The starting design was a 68-residue helical minibinder set against a sterol-binding domain protein from Caldivirga.

Target sequence: MDLRYLSMSTSNDPYALIEAKVKEAEKLLSNVKGVKVFQFKGNDYEPFYVMVNNGSLTINKGIHSNPTLTIQVSGDVLAKLLNGQMDPVQAYLSGLIRLSGDLMEAMTLVSLITH

Starting design: SELQAAIDFLEDVLDNDTVGELTDGDKAYLQRRFTIRQDRLEADPSNPALRRFARLFFRVLRRIYEHQ

The predicted pose of the binder on its target:
């Protein structure tokens, strides 16, 4: 067990929150074509990525070698975004989110987290 | 200024509903310009012009997404 992650609880675990969202979103995103990889990184949680493969969604711990879009965001902010407690565009404008990669896919990500 | 010119361009695209006329090259150029300005916005998140550029950029992205 990595002690750097010991302070993360199941109620505030970004991976667990995203995993629940992925299961809810899969039916609604079934028409998304191709392979998209959304990489999440923060200083306070183990990195993970969501893969959308022709409408099928999976979540994986680690860093993908070639993500479509990388989202740098703290676990606290990510939890608020996923719980509908913070608007994604406002969070970005406040400097709480950094994006890199294919920004044309940012709206697919917004659909995933705000559905 | 270059930032104001970029703002004016994005406003024209939205006002005239010409997102469908953007080429893949136009989109790549816009994405590159956004990436450069992201660092500036993070350093000065209250900057009105940088905030307006980012907001307009996301409106154009949403319009592109919807135009598919």
């Amino acid at each position: 067990m990595d002690l750097r992650y010991l302070s993360m609880s199941t109620s505030n675990d970004p991976y667990a929150l995203i995993e629940a969202k992925v299961k809810e979103a899969e039916k609604l995103l079934s028409n998304v074509k191709g392979v998209k990889v959304f990489q999440f990184k923060g200083n306070d949680y183990e990195p993970f990525y969501v893969m959308v493969n022709n409408g099928s969604l999976t979540i994986n711990k680690g860093i993908h070698s070639n993500p479509t879009l990388t989202i740098q965001v703290s676990g606290d902010v990510l939890a608020k975004l996923l719980n509908g407690q913070m608007d994604p565009v406002q969070a970005y404008l406040s400097g709480l989110i950094r994006l890199s990669g294919d920004l044309m896919e940012a709206m697919t990500l917004v659909s995933l987290i705000t559905h | 200024s270059e930032l104001q010119a970029a703002i004016d361009f994005l406003e024209d695209v939205l006002d005239n509903d010409t997102v469908g006329e953007l080429t893949d090259g136009d989109k790549a150029y816009l994405q590159r310009r956004f990436t450069i300005r992201q660092d500036r916005l993070e350093a000065d998140p209250s900057n009105p012009a940088l905030r307006r550029f980012a907001r307009l950029f996301f409106r154009v992205l949403r319009r592109i997404y919807e135009h598919q």

All structures and binding outcomes described here were computed, and none was measured.

The binder met the target with its second and third helices. Its F34, L41, F57, F58 and L61 covered a hydrophobic patch around target Y92, L99, L103 and M104, while its R62 and Y65 lay against target M107. Binder Q31, Q38 and R51 made hydrogen bonds to the target backbone, and binder D39 and E42 formed salt bridges with target R98.

After K27->I and P45->F in trial 1, the binder showed a large loss in predicted affinity. K27 in helix 2 had rested on target M104, and the loop residue P45 had grazed target L93. The variant could not be placed reliably, so its contacts offered no explanation, and the starting sequence remained the working design.

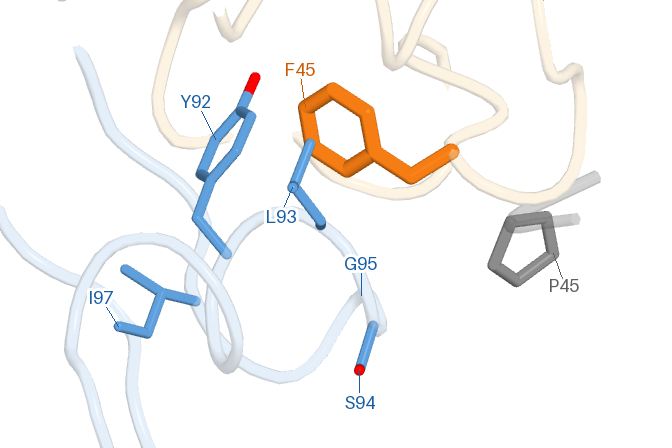
P45->F, overlaid on the earlier pose near target L93, S94 and G95, with the old side chain gray, the new one orange and target residues blue. These views use one predicted model apiece and draw its polar contacts as dashes; the description keeps to bonds found in a majority of the models.

The E42->W and R51->T variant of trial 2 lost modelled affinity. Tryptophan lay against target G95, I97 and R98 but could not replace glutamate's salt bridge. In helix 3, threonine gave up arginine's packing and backbone hydrogen bond at target L93. Either missing polar interaction may have outweighed the added packing.

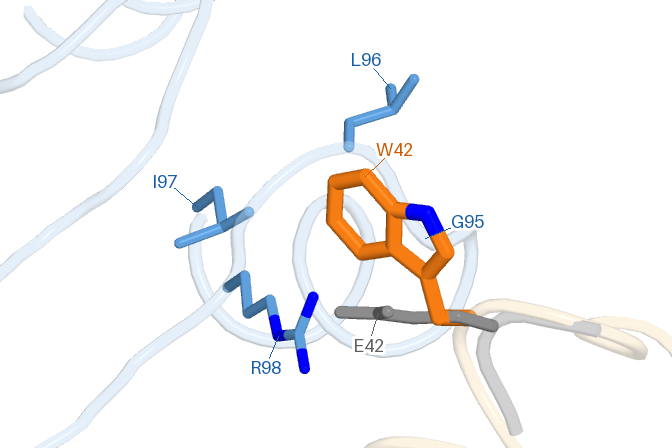
E42->W beside target G95, I97 and R98.

In trial 3, Q38->N and L41->V were expected to weaken the complex greatly. Both shortened helix 2 side chains. Asparagine kept the hydrogen bond to target Y92 but no longer reached target R98 or L99, and valine lost leucine's contact with Y92. Binder D39's salt bridge also disappeared, suggesting that reach mattered along this edge.

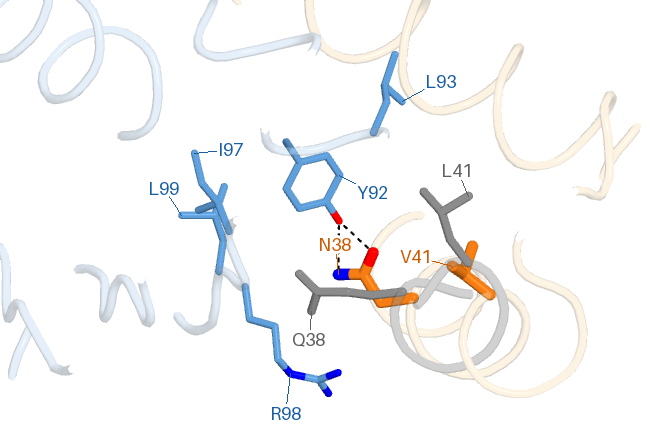
Q38->N and L41->V with target Y92, R98 and L99.

Predicted binding after K27->E, Q38->A and F58->Y in trial 4 was about unchanged, but the binder sat differently. Position 27 left target M104, alanine traded glutamine's hydrogen bonds for a backbone bond to target G101, and the ring at 58 moved from target V89, Y92 and L99 to P88, V89 and S111. A tie in another pose said little about the original contacts, and the mutations were not kept.

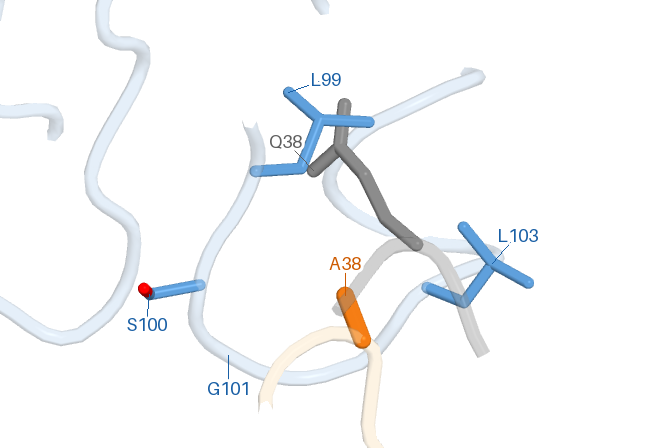
Q38->A near target L99, S100, G101 and L103, with the old binder overlaid on the new pose.

Introduced into the working design in trial 5, Y65->L produced a loss in computed binding. Leucine still touched target M107 from helix 3, and binder L41 even gained a contact with target L93. The contacts did not account for the loss, though a broad aromatic ring may suit a methionine neighbour better.

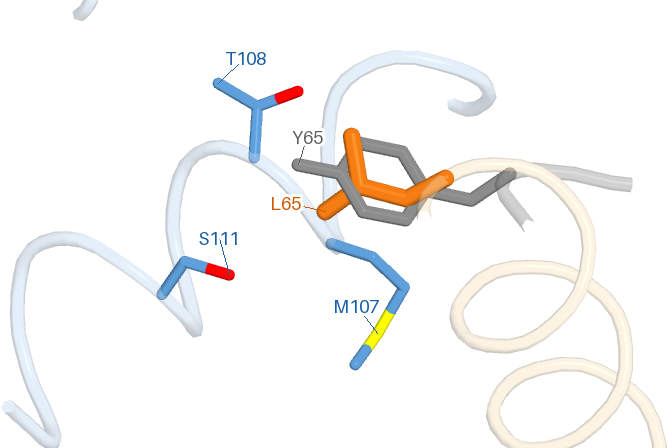
Y65->L beside target M107, T108 and S111.

After E42->Y, R62->N and Y65->I in trial 6, predicted affinity fell far below that of the working design. Tyrosine at 42 touched target G95 in place of pairing with R98, while both smaller helix 3 residues stayed on target M107. The missing salt bridge and the missing ring at 65 were both plausible causes.

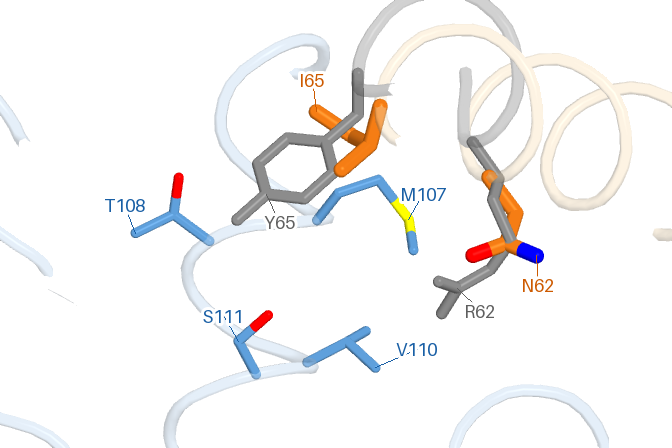
Y65->I and R62->N with target M107, T108, V110 and S111.

The F57->K, L61->Y and I64->V variant of trial 7 lost a great deal of modelled affinity. In helix 3, F57 had covered target L103, L61 had covered target M104, and I64 had just brushed that methionine. No dependable pose emerged, but a charge and a bulkier, more polar ring would probably fit this greasy patch poorly.

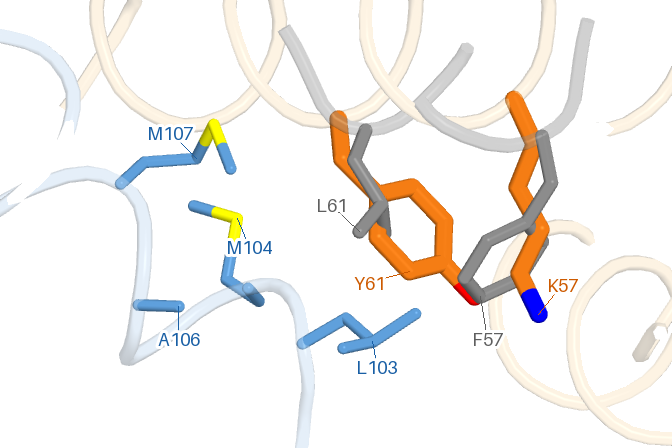
L61->Y and F57->K near target L103, M104 and M107.

In trial 8, K27->Y and R51->N were expected to weaken the complex. Tyrosine preserved lysine's contact with target M104, whereas asparagine scarcely reached target L93 and lost arginine's hydrogen bond to its backbone. As in trial 2, this hinted at a need for arginine's length, although neither trial changed it alone.

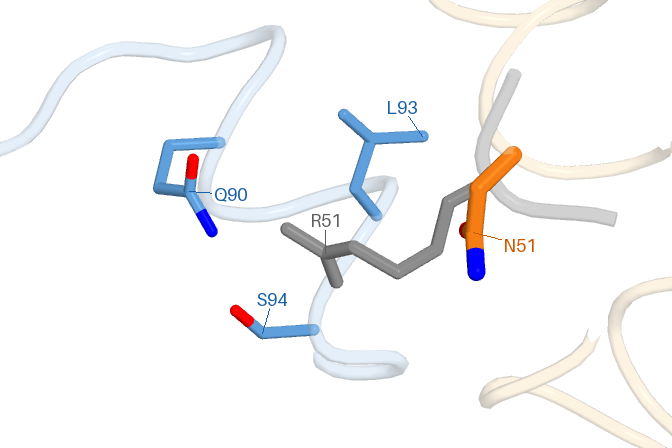
R51->N beside target Q90, L93 and S94.

Predicted binding after P45->L in trial 9 was improved, and the mutation entered the working design. Where proline had only skimmed target L93, leucine settled against target S94 and G95. Its longer nonpolar side chain probably let the loop cover more surface at the rim of the interface.

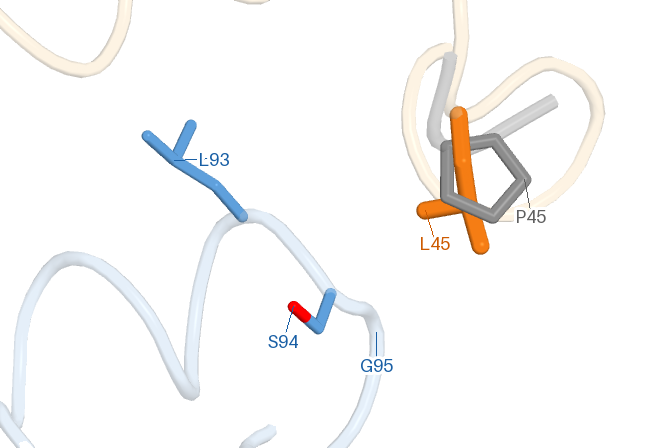
P45->L with target L93, S94 and G95.

Introduced into the working design in trial 10, T35->D produced a loss in computed binding. Both side chains made only glancing contact with target L103 from helix 2, and binder Q31 switched a backbone hydrogen bond from target M104 to G101. Aspartate's poor fit within helices, or its charge near a leucine, may have carried a cost.

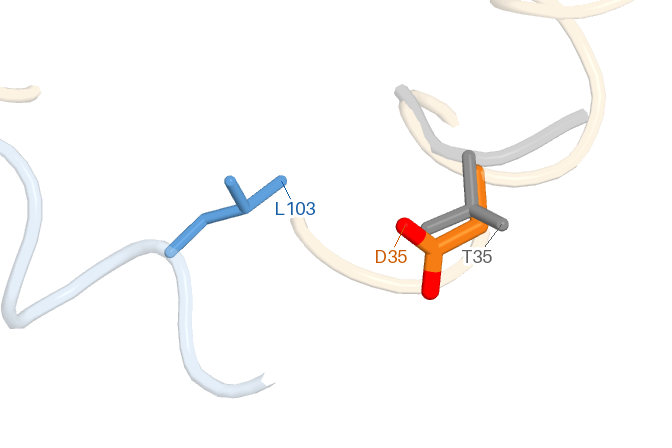
T35->D beside target L103.

After L3->V, G20->D and T35->D in trial 11, the binder showed a gain in predicted affinity, and all three were carried forward. Position 3 in helix 1 and position 20 in a loop had no stable target contact before or after. D35 now had none either, and binder Q31 switched partners as in trial 10. Since T35->D alone had scored against the design, one or both companions apparently more than compensated, in a way the contacts did not reveal.

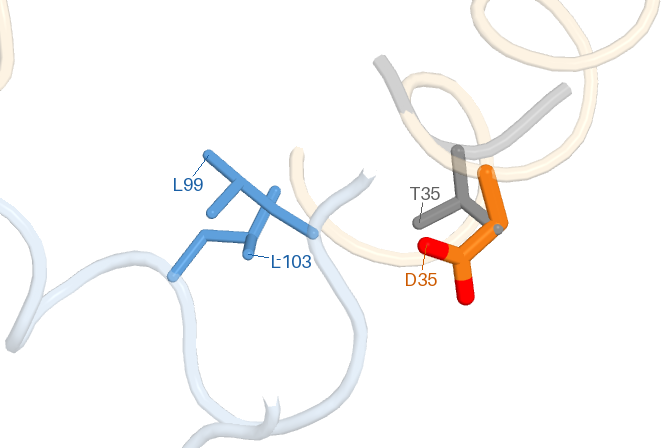
T35->D near target L99 and L103.

The Q31->R variant of trial 12 lost modelled affinity heavily and could not be positioned with confidence. From helix 2, glutamine had hydrogen-bonded to the backbone of target G101 and L103. An amide can both donate and accept hydrogen bonds, and the longer, charged arginine side chain, which only donates, probably could not reproduce that fit.

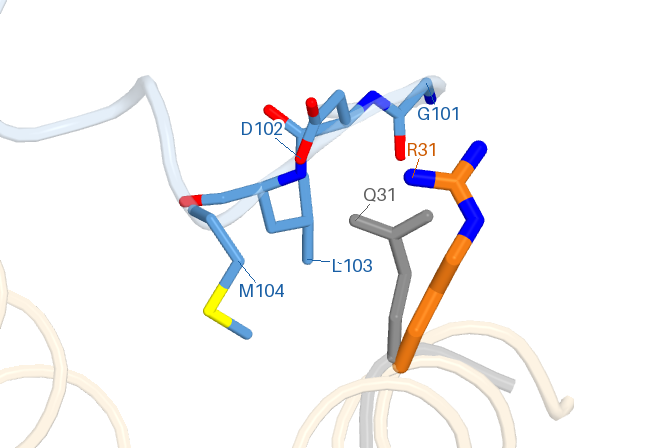
Q31->R, overlaid on the earlier pose near target G101, D102, L103 and M104.

In trial 13, L45->Y, F58->L and Y65->F were expected to weaken the complex severely. Tyrosine at 45 added target L93 to its neighbours, but leucine at 58 exchanged target L99 for V89. Phenylalanine at 65 lacked the hydroxyl that by then bonded to target S111, and binder Q38, R51 and A54 also lost packing. The damage may have been spread over several sites.

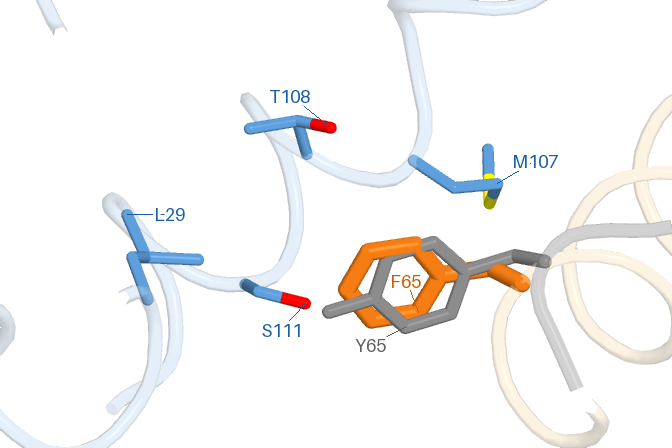
Y65->F with target M107, T108 and S111.

Predicted binding after R37->F and A54->F in trial 14 was improved, and both joined the working design. Position 37 in helix 2 made no lasting target contact in either form, while position 54 in helix 3 now met target Y92 with a ring in place of a methyl group. Binder F34 gained target L99 and binder L41 gained target Y92 and L93, though binder L45 let go of target G95. A fuller hydrophobic cluster was a plausible explanation, but neither mutation was tested alone.

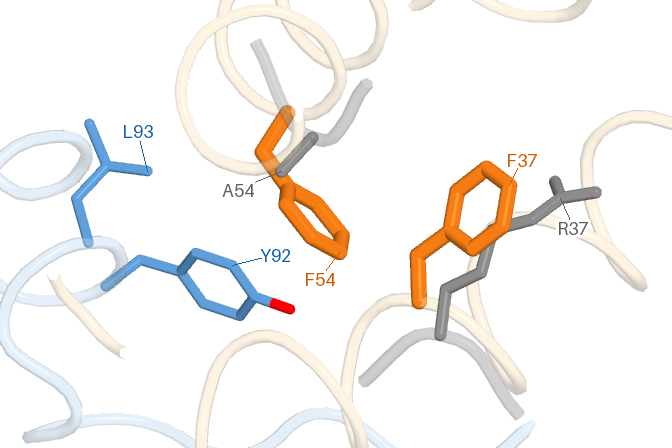
A54->F and R37->F with target Y92 and L93.

Introduced into the working design in trial 15, L30->K, F58->Y and I64->V produced a large loss in computed binding. The pose shifted, lysine lost leucine's contact with target M104, and valine fell away from target M107. The ring at 58 left target Y92, L99, V110 and T114 for V89 and M107. Adding a charge and a hydroxyl may have unsettled this nonpolar face.

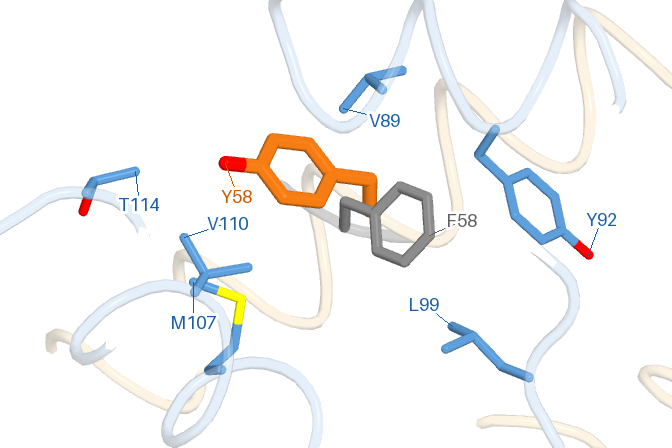
F58->Y among target V89, Y92, L99, M107, V110 and T114.

After K27->R, F34->Q and R51->M in trial 16, the binder showed a steep drop in predicted affinity. Arginine stayed on target M104, but glutamine at 34 kept only target L103, giving up the ring's contacts with Y92 and L99. Methionine could not hydrogen-bond to the backbone of target L93. These losses probably outweighed the new contacts along helix 3.

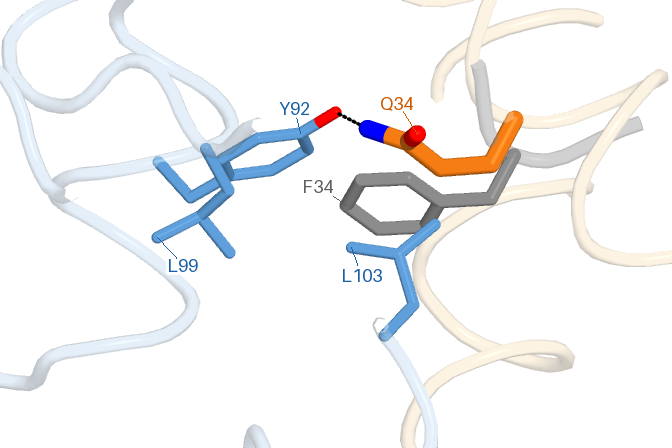
F34->Q beside target Y92, L99 and L103.

The best design overall came from trial 14 and was predicted to bind far better than the start. It carried L3->V, G20->D, T35->D, R37->F, P45->L and A54->F.

Final design: SEVQAAIDFLEDVLDNDTVDELTDGDKAYLQRRFDIFQDRLEADLSNPALRRFFRLFFRVLRRIYEHQ

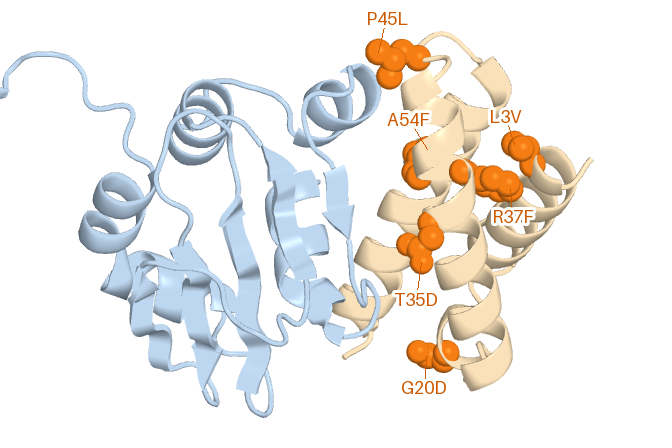
The whole final complex, with the target pale blue, the binder pale orange and side chains that differ from the start as orange spheres.

Against this target, the predictions favored a hydrophobic centre: phenylalanines at binder positions 34, 54, 57 and 58 and leucines at 30, 41 and 61, together covering target Y92, L93, L99, L103, M104 and M107. Around it they favored polar side chains with enough reach, namely binder Q31, Q38 and R51 for the target backbone and binder D39 and E42 for target R98. Single mutations gave the clearest preferences, for glutamine over arginine at 31, leucine over proline at 45 and tyrosine over leucine at 65. Most of the rest depended on grouped mutations or modelled contacts.

The predictions argued against shortening the polar anchors in this pose, trading the E42 salt bridge for an aromatic ring, putting charged or polar groups into the hydrophobic centre, and introducing aspartate at binder position 35 on its own.